# Editing a helical minibinder against an Enorma nucleotidyltransferase

The starting design is a 63-residue minibinder that lays two helices against its target, a nucleotidyltransferase family protein from Enorma.

Target sequence: MPVLQAAIDTASATLAKPVETRGEAIRALRRVAPLLPIVSAALCGSFAREEQTPESDIDLMVRFVPGSRLSDVEDVREVLEREAGREVDIITSLAGRPSSFVRSVLRGAVRIYG

Starting design: QNFSLAVIEDRLGKLEGDLEAVETEYRENVGSMSAENREFLESMIKLLKGQIAYTRAEKRAAQ

Computed backbone of the complex, before any changes:
């Protein structure tokens, strides 16, 4: 995908320091989202609730465009991680997850793209 | 016809599970949610219902 490769190149060129706040995370993720094969994204978890620590991952619930493959998911994660300077956990479904996980994802979740 | 019946049924089960999870969280917490969170969960419920209806139609066509 030429568009995805351009996003990967852009994220690498702009990586600086890890985002620390909800606002920083949202701004960072929105910078690259239009270049990715995704329909929408929502910020979830501790960053969405402003409960994050220096060790917190960024949790994103993402809907991918039809026809996306597992390799596309991994490429998107890499771009998002480089842009945010933090690990990103991509959630595409809540099925079969423990109720504590589902609650932690949905409480405070907000759409940031799409 | 675009997917095997087993794939369609697996997808439908995941969508139905997602809807149940989101509806439960919404019902239990709507009084304390931020407006942004409520709007997201409401939009997610609407989207999931539409995807379920579409996937049920795909299932019928594959039978």

On binder helix 1, K14 and D18 meet the target's S93–A95 loop, while V22 and E25 rest against the helical target residue L106. On helix 2, N37 hydrogen-bonds to the target backbone around G108, and S43 to target R111. Binder F40, L41 and M44 cover a nonpolar patch that includes target A42, M61 and L106.

All structures and binding changes here are computed by a model, not measured. Each trial edits the best design so far, called the template, and is compared with it. Residues belong to the binder unless marked as the target's.

## Trial 1

Q: N37 hydrogen-bonds to the backbone of target L106, G108 and A109. What does N37Q do?

A: Predicted binding is essentially unchanged, and the template keeps N37. Glutamine retains only the bond to target L106. Contacts shift elsewhere, including a new salt bridge from D18 to target R63, which may compensate.

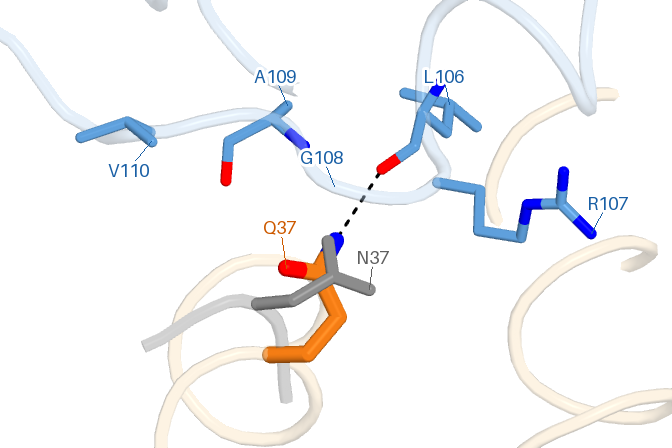
N37Q beside target L106 to V110, with the old side chain gray, the new one orange and target residues blue. The close-ups each come from a single predicted structure, whose polar contacts are dashed; the text counts only contacts that most of the models share.

## Trial 2

Q: A21, on helix 1, just grazes target V102 and L106. How does A21D fare?

A: It ranks far worse, and the binder can no longer be placed with confidence. A likely reason is the cost of stripping water from a charged group beside nonpolar side chains.

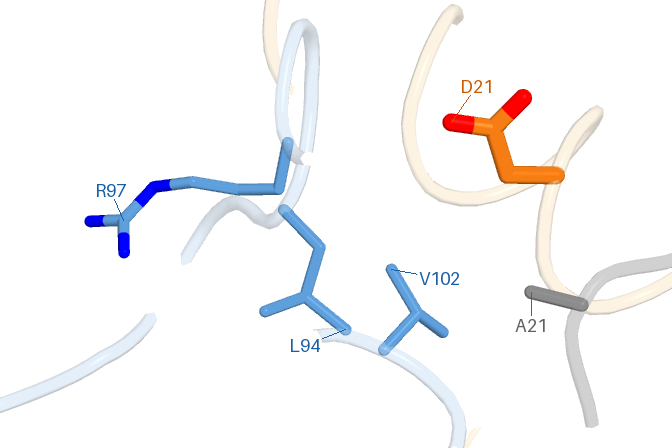
A21D with target L94, R97 and V102.

## Trial 3

Q: N37 bonds to the target backbone, and F40 lies against target A42, A109, V110 and R111. What follows from N37L/F40V?

A: The predicted loss is large, with no reliable bound arrangement. Leucine's side chain cannot hydrogen-bond, and valine covers much less surface than a ring. Either edit, or both, could be responsible.

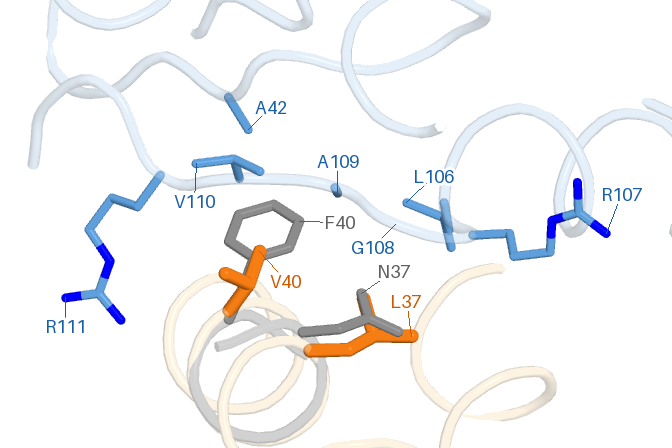
N37L/F40V with target A42 and L106 to R111.

## Trial 4

Q: F40Q alone replaces the ring that covers target A42 and A109 to R111. Where does predicted affinity go?

A: Predicted affinity decreases. Q40 only brushes target A42, A109 and R111. New salt bridges from D18 to target R63 and from E25 to target R103 do not make up the difference, suggesting that this patch favors a broad nonpolar side chain.

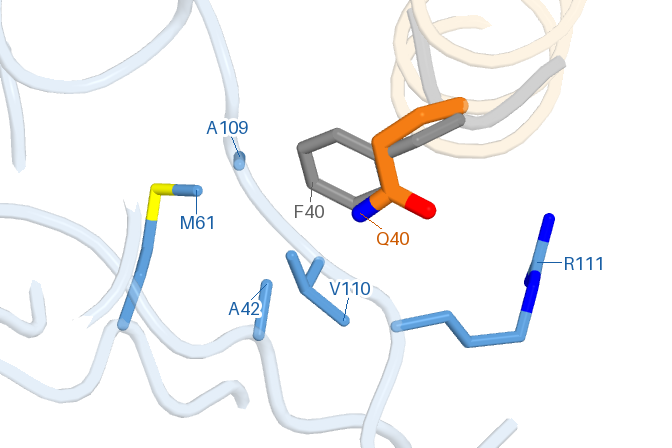
F40Q with target A42, M61 and A109 to R111.

## Trial 5

Q: D10 on helix 1 has no lasting target contact, and Q51 on helix 2 just reaches target R63. What does D10L/Q51M do?

A: Predicted binding is greatly reduced, and the model finds no dependable placement. The sparse original contacts do not explain this, and the two edits cannot be separated.

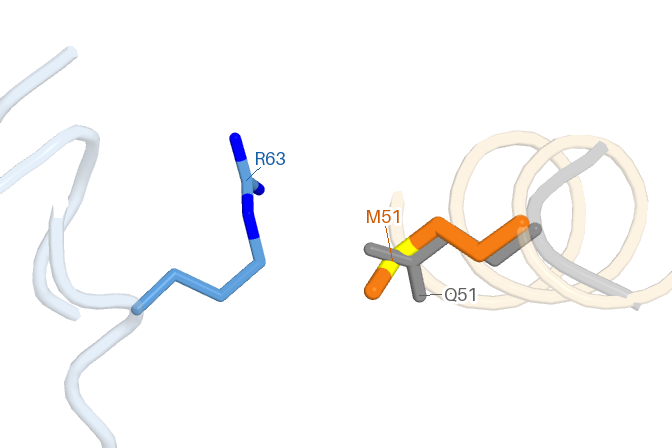
Q51M near target R63, with the variant overlaid on the template's pose.

## Trial 6

Q: L47, on helix 2, leans against target R63. How does L47Q compare?

A: Predicted affinity is higher, and this design becomes the template. Q47 sits loosely by target R63, R111 and G114. Elsewhere, E25 gains a salt bridge to target R103, and F40 reaches target M61. A polar amide probably suits the neighboring arginines better than leucine does.

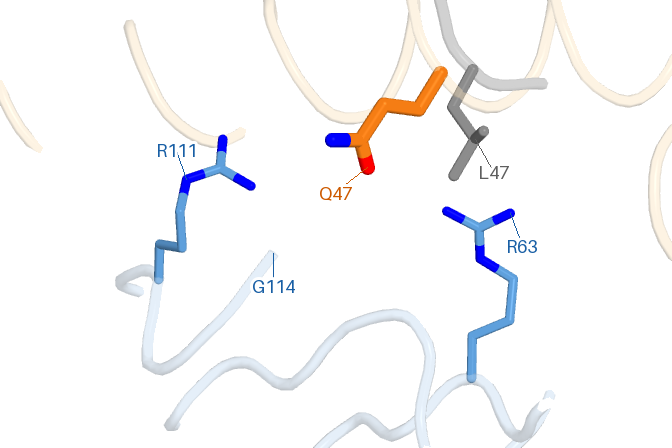
L47Q with target R63, R111 and G114.

## Trial 7

Q: L41, on helix 2, presses against target L106. What happens with L41F?

A: The design ranks worse, so L41 stays. F41 still meets target L106, but E36 loses target R22 and V110, and N37 loses its bond to target G108. The bulkier ring may nudge this end of the helix away.

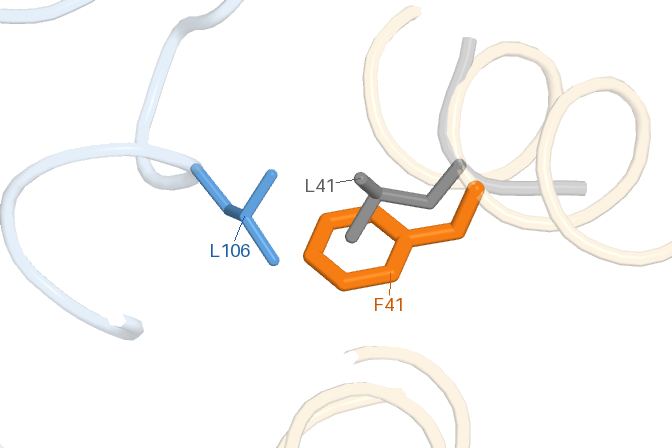
L41F beside target L106.

## Trial 8

Q: E36 forms a salt bridge with target R22 and touches target V110, while Q47 skims target R63, R111 and G114. What does E36K/Q47E bring?

A: It brings a predicted gain, and both edits enter the template. K36 has no stable partner, whereas E47 forms salt bridges with target R63 and R111 and a hydrogen bond with target S40. Charge pairing at 47 is a plausible cause, though this trial does not isolate it.

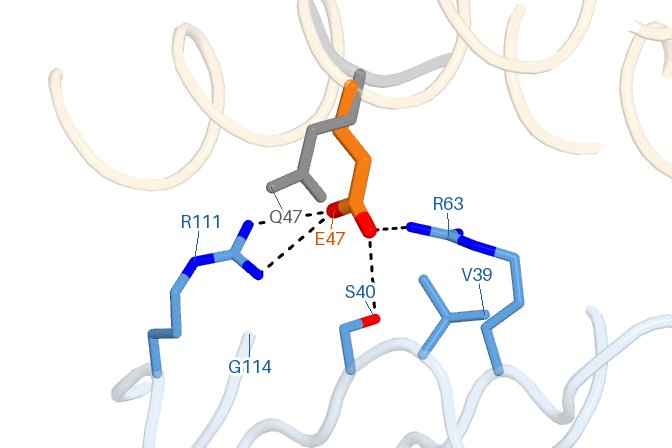
Q47E with target V39, S40, R63, R111 and G114.

## Trial 9

Q: D18 hydrogen-bonds to target S93 and the backbone of target L94 and A95. E25 pairs with target R103 and touches target L106. How does D18L/E25Q fare?

A: Predicted affinity is far lower, and no trustworthy complex emerges. Leucine cannot supply the bonds to the loop, and glutamine lacks the charge for a salt bridge. Both changes may loosen helix 1.

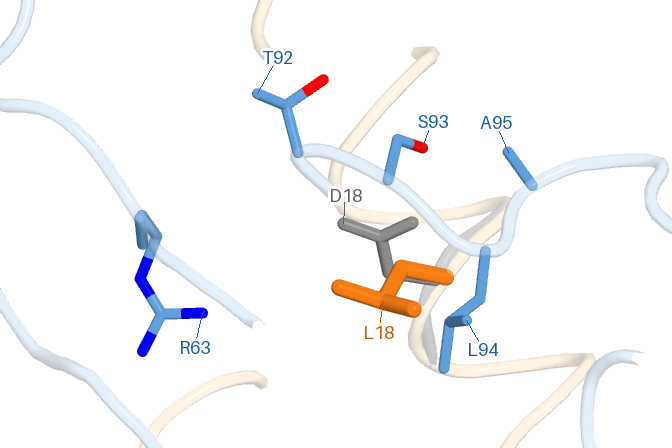
D18L near target R63 and T92 to A95, with the variant superimposed on the template's pose.

## Trial 10

Q: L41 contacts target L106, and L48, further along helix 2, grazes target R63. What is the effect of L41N/L48F?

A: The pair ranks far worse. F48 settles against target R63, but N41 hardly reaches target L106, and E28 loses its salt bridge to target R103. Giving up the leucine-to-leucine contact is a plausible cost, although F48 may share the blame.

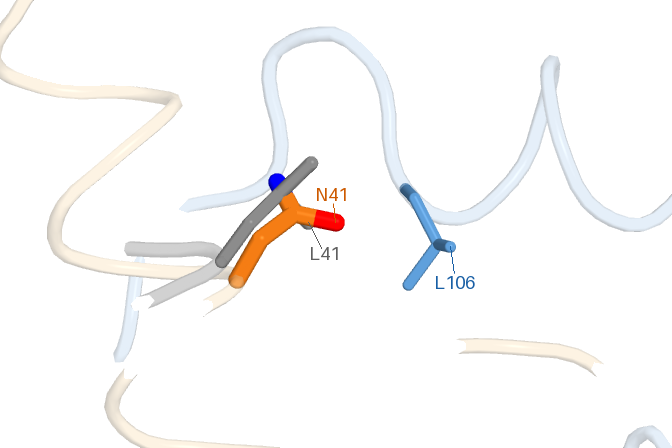
L41N beside target L106.

## Trial 11

Q: E47 engages target S40, R63 and R111. What happens when E47L restores the starting residue?

A: Predicted binding is reduced, so E47 stays. Leucine makes only glancing contact with target S40 and R111, and the salt bridges vanish, though Q51 gains a hydrogen bond to target R63. With K36 held constant, this supports a preference for acid over hydrocarbon beside these arginines.

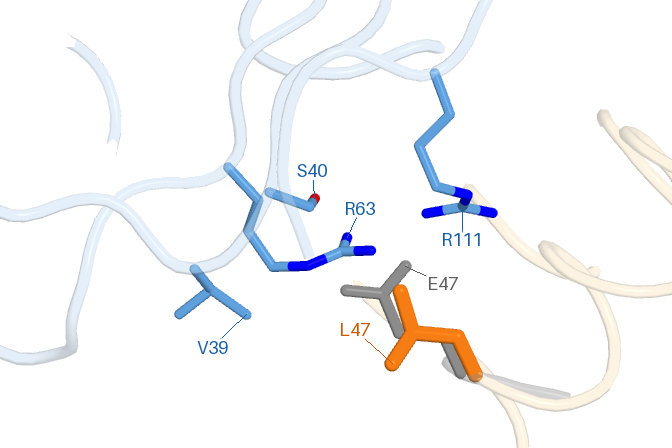
E47L with target V39, S40, R63 and R111.

## Trial 12

Q: E28, on helix 1, forms a salt bridge with target R103. What does the charge reversal E28R do?

A: The design ranks about the same, and the template keeps E28. R28 puts a positive charge near target R103 with no evident penalty. Perhaps these flexible side chains are exposed enough for water to screen them.

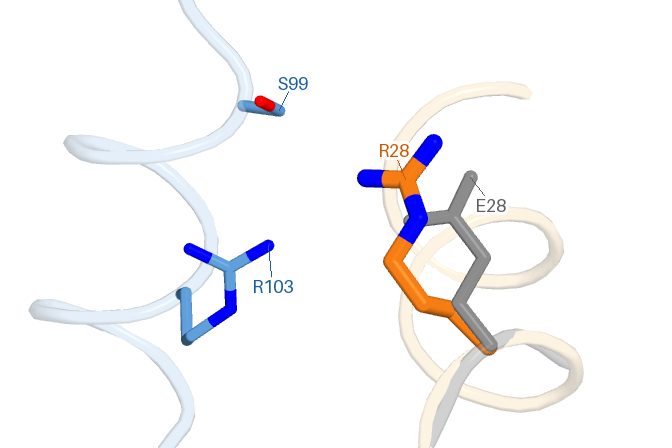
E28R with target S99 and R103.

## Trial 13

Q: In the current template, A21 nestles against target L94 and V102, and L48 lightly touches target R63. How does A21M/L48V compare?

A: Predicted affinity is lower. M21 meets the same partners as alanine, while V48 has no persistent contact. Methionine may crowd a tight spot, or valine, a poorer helix former, may unsettle helix 2.

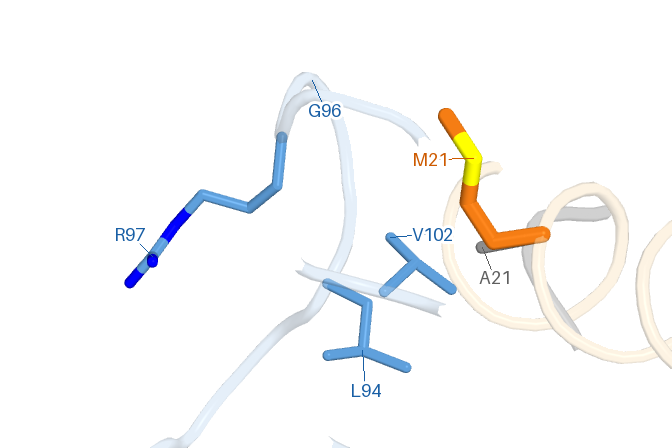
A21M with target L94, G96, R97 and V102.

## Trial 14

Q: D18 bonds to target S93, L94 and A95, and L48 lies at the edge of target R63. What comes of D18Q/L48D?

A: The result is a predicted loss. Q18 keeps only the backbone bond to target L94, and D48 forms no steady contact despite the nearby arginine. A longer, neutral side chain probably fits the loop less well, but the acid at 48 may also contribute.

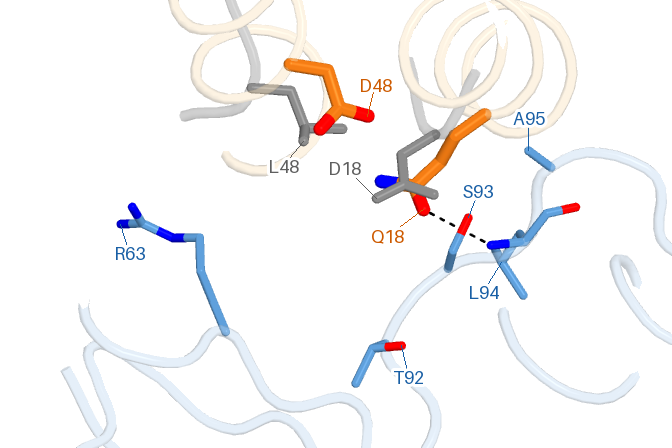
D18Q/L48D with target R63 and T92 to A95.

## Trial 15

Q: K14, on helix 1, now only brushes target S93 and A95. What does K14R do?

A: Predicted affinity stays about level, and K14 is retained. Arginine makes the same faint contacts, as seems reasonable for an edit that preserves charge at the rim of the interface.

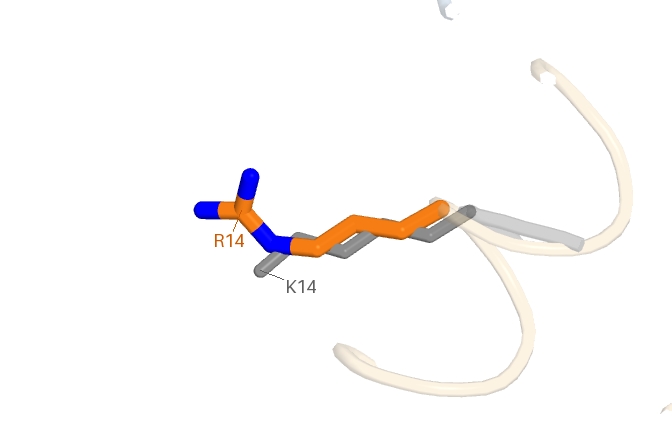
K14R, with no target residue near enough to be drawn.

## Trial 16

Q: F40 covers target A42, M61 and A109 to R111, while E47 bonds to target S40, R63 and R111. How does F40Y/E47L rank?

A: It ranks far worse. Y40 keeps most of the patch but loses target M61, and L47 rests against target R63 without charge pairing. E25 and E28 also lose their salt bridges to target R103. E47L alone costs less in trial 11, so the added hydroxyl appears unfavorable too, at least alongside L47.

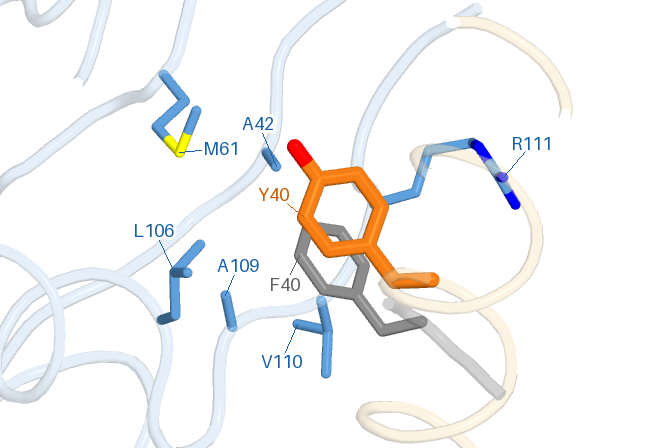
F40Y with target A42, M61, L106 and A109 to R111.

## Trial 17

Q: E25 lies against target R103 and L106 and forms a salt bridge with the arginine. What follows from E25Y?

A: Predicted binding is improved, and Y25 joins the template. Tyrosine gives up the salt bridge but keeps both neighbors and adds target R107, while N37 regains contact with target G108 and A109. The ring likely offers a broader surface for the leucine and the long arginine side chains to lie against.

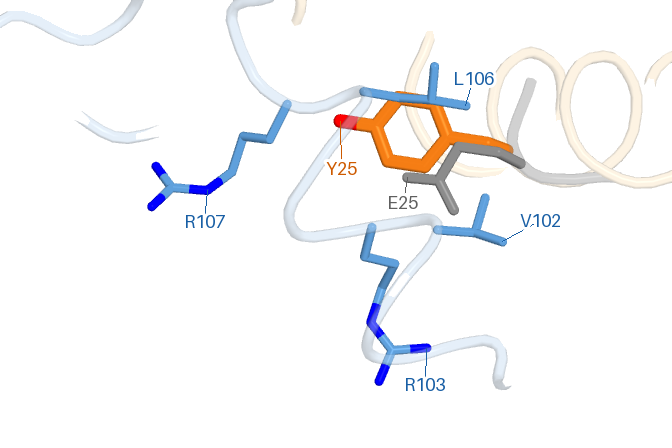
E25Y with target V102, R103, L106 and R107.

## Trial 18

Q: K36 makes only slight contact with target A109 and V110. What is the effect of K36N?

A: Predicted binding is effectively unchanged, and the template keeps K36. Asparagine skims the same residues, which suggests that a positive charge here contributes little.

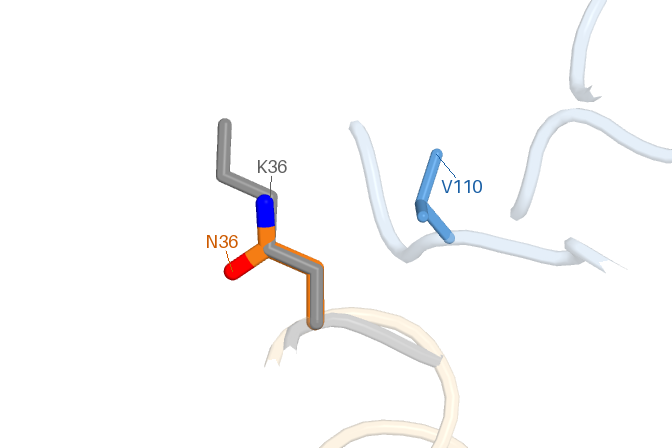
K36N beside target V110.

## Trial 19

Q: A21 sits against target V102, and F40 against target A42 and A109 to R111. How does A21L/F40N fare?

A: Predicted affinity decreases, and neither edit is kept. L21 contacts target L94 as well as V102. N40 loses target A42 but stays against target A109 to R111, hydrogen-bonding to the backbone at both ends of that stretch. These bonds may not repay the loss of the ring, or leucine may be too bulky at 21.

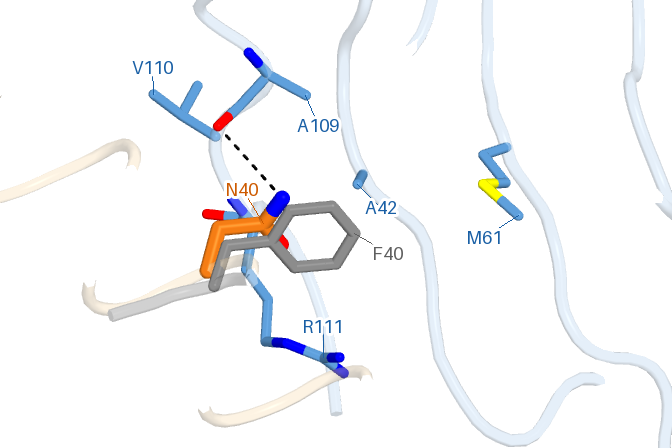
F40N with target A42, M61 and A109 to R111.

## What this target wants from a binder

The best design is the one from trial 17, which carries E25Y/E36K/L47E relative to the start. It ranks far better than the starting design, and its interface is predicted with confidence.

Final design: QNFSLAVIEDRLGKLEGDLEAVETYYRENVGSMSAKNREFLESMIKELKGQIAYTRAEKRAAQ

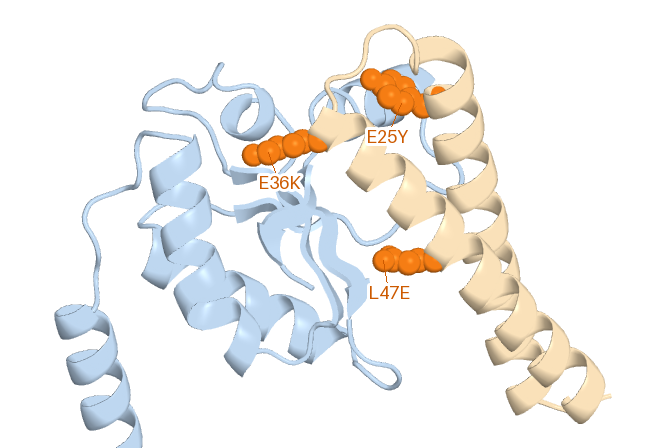
The whole final complex, with the target pale blue, the binder pale orange and side chains that differ from the start as orange spheres.

On helix 1, the predictions favor a short hydrogen-bond acceptor, aspartate, at 18 for the target's S93–A95 loop, although its replacements appear only in paired edits. They favor tyrosine over glutamate at 25, against target R103, L106 and R107. Small, nonpolar alanine suits 21, beside target V102. Aspartate there brings a large predicted loss, and larger nonpolar residues appear only in pairs that rank worse.

On helix 2, they favor phenylalanine at 40 over target A42 and A109 to R111, leucine at 41 against target L106, and glutamate at 47 between target R63 and R111. An amide at 37, asparagine or glutamine, can bond to the target backbone. V22, S43 and M44 also line the interface but are untested, and Q51, against target R63, is never edited alone. Positions 14, 28 and 36 tolerate the polar replacements tried.

The predictions argue against shrinking or adding polarity to the ring at 40, enlarging 41, placing an acid at 21 and returning leucine to 47. Overall they favor snug nonpolar contact around target L106 and A42, bordered by hydrogen bonds to the target's loops and an acid facing target R63 and R111.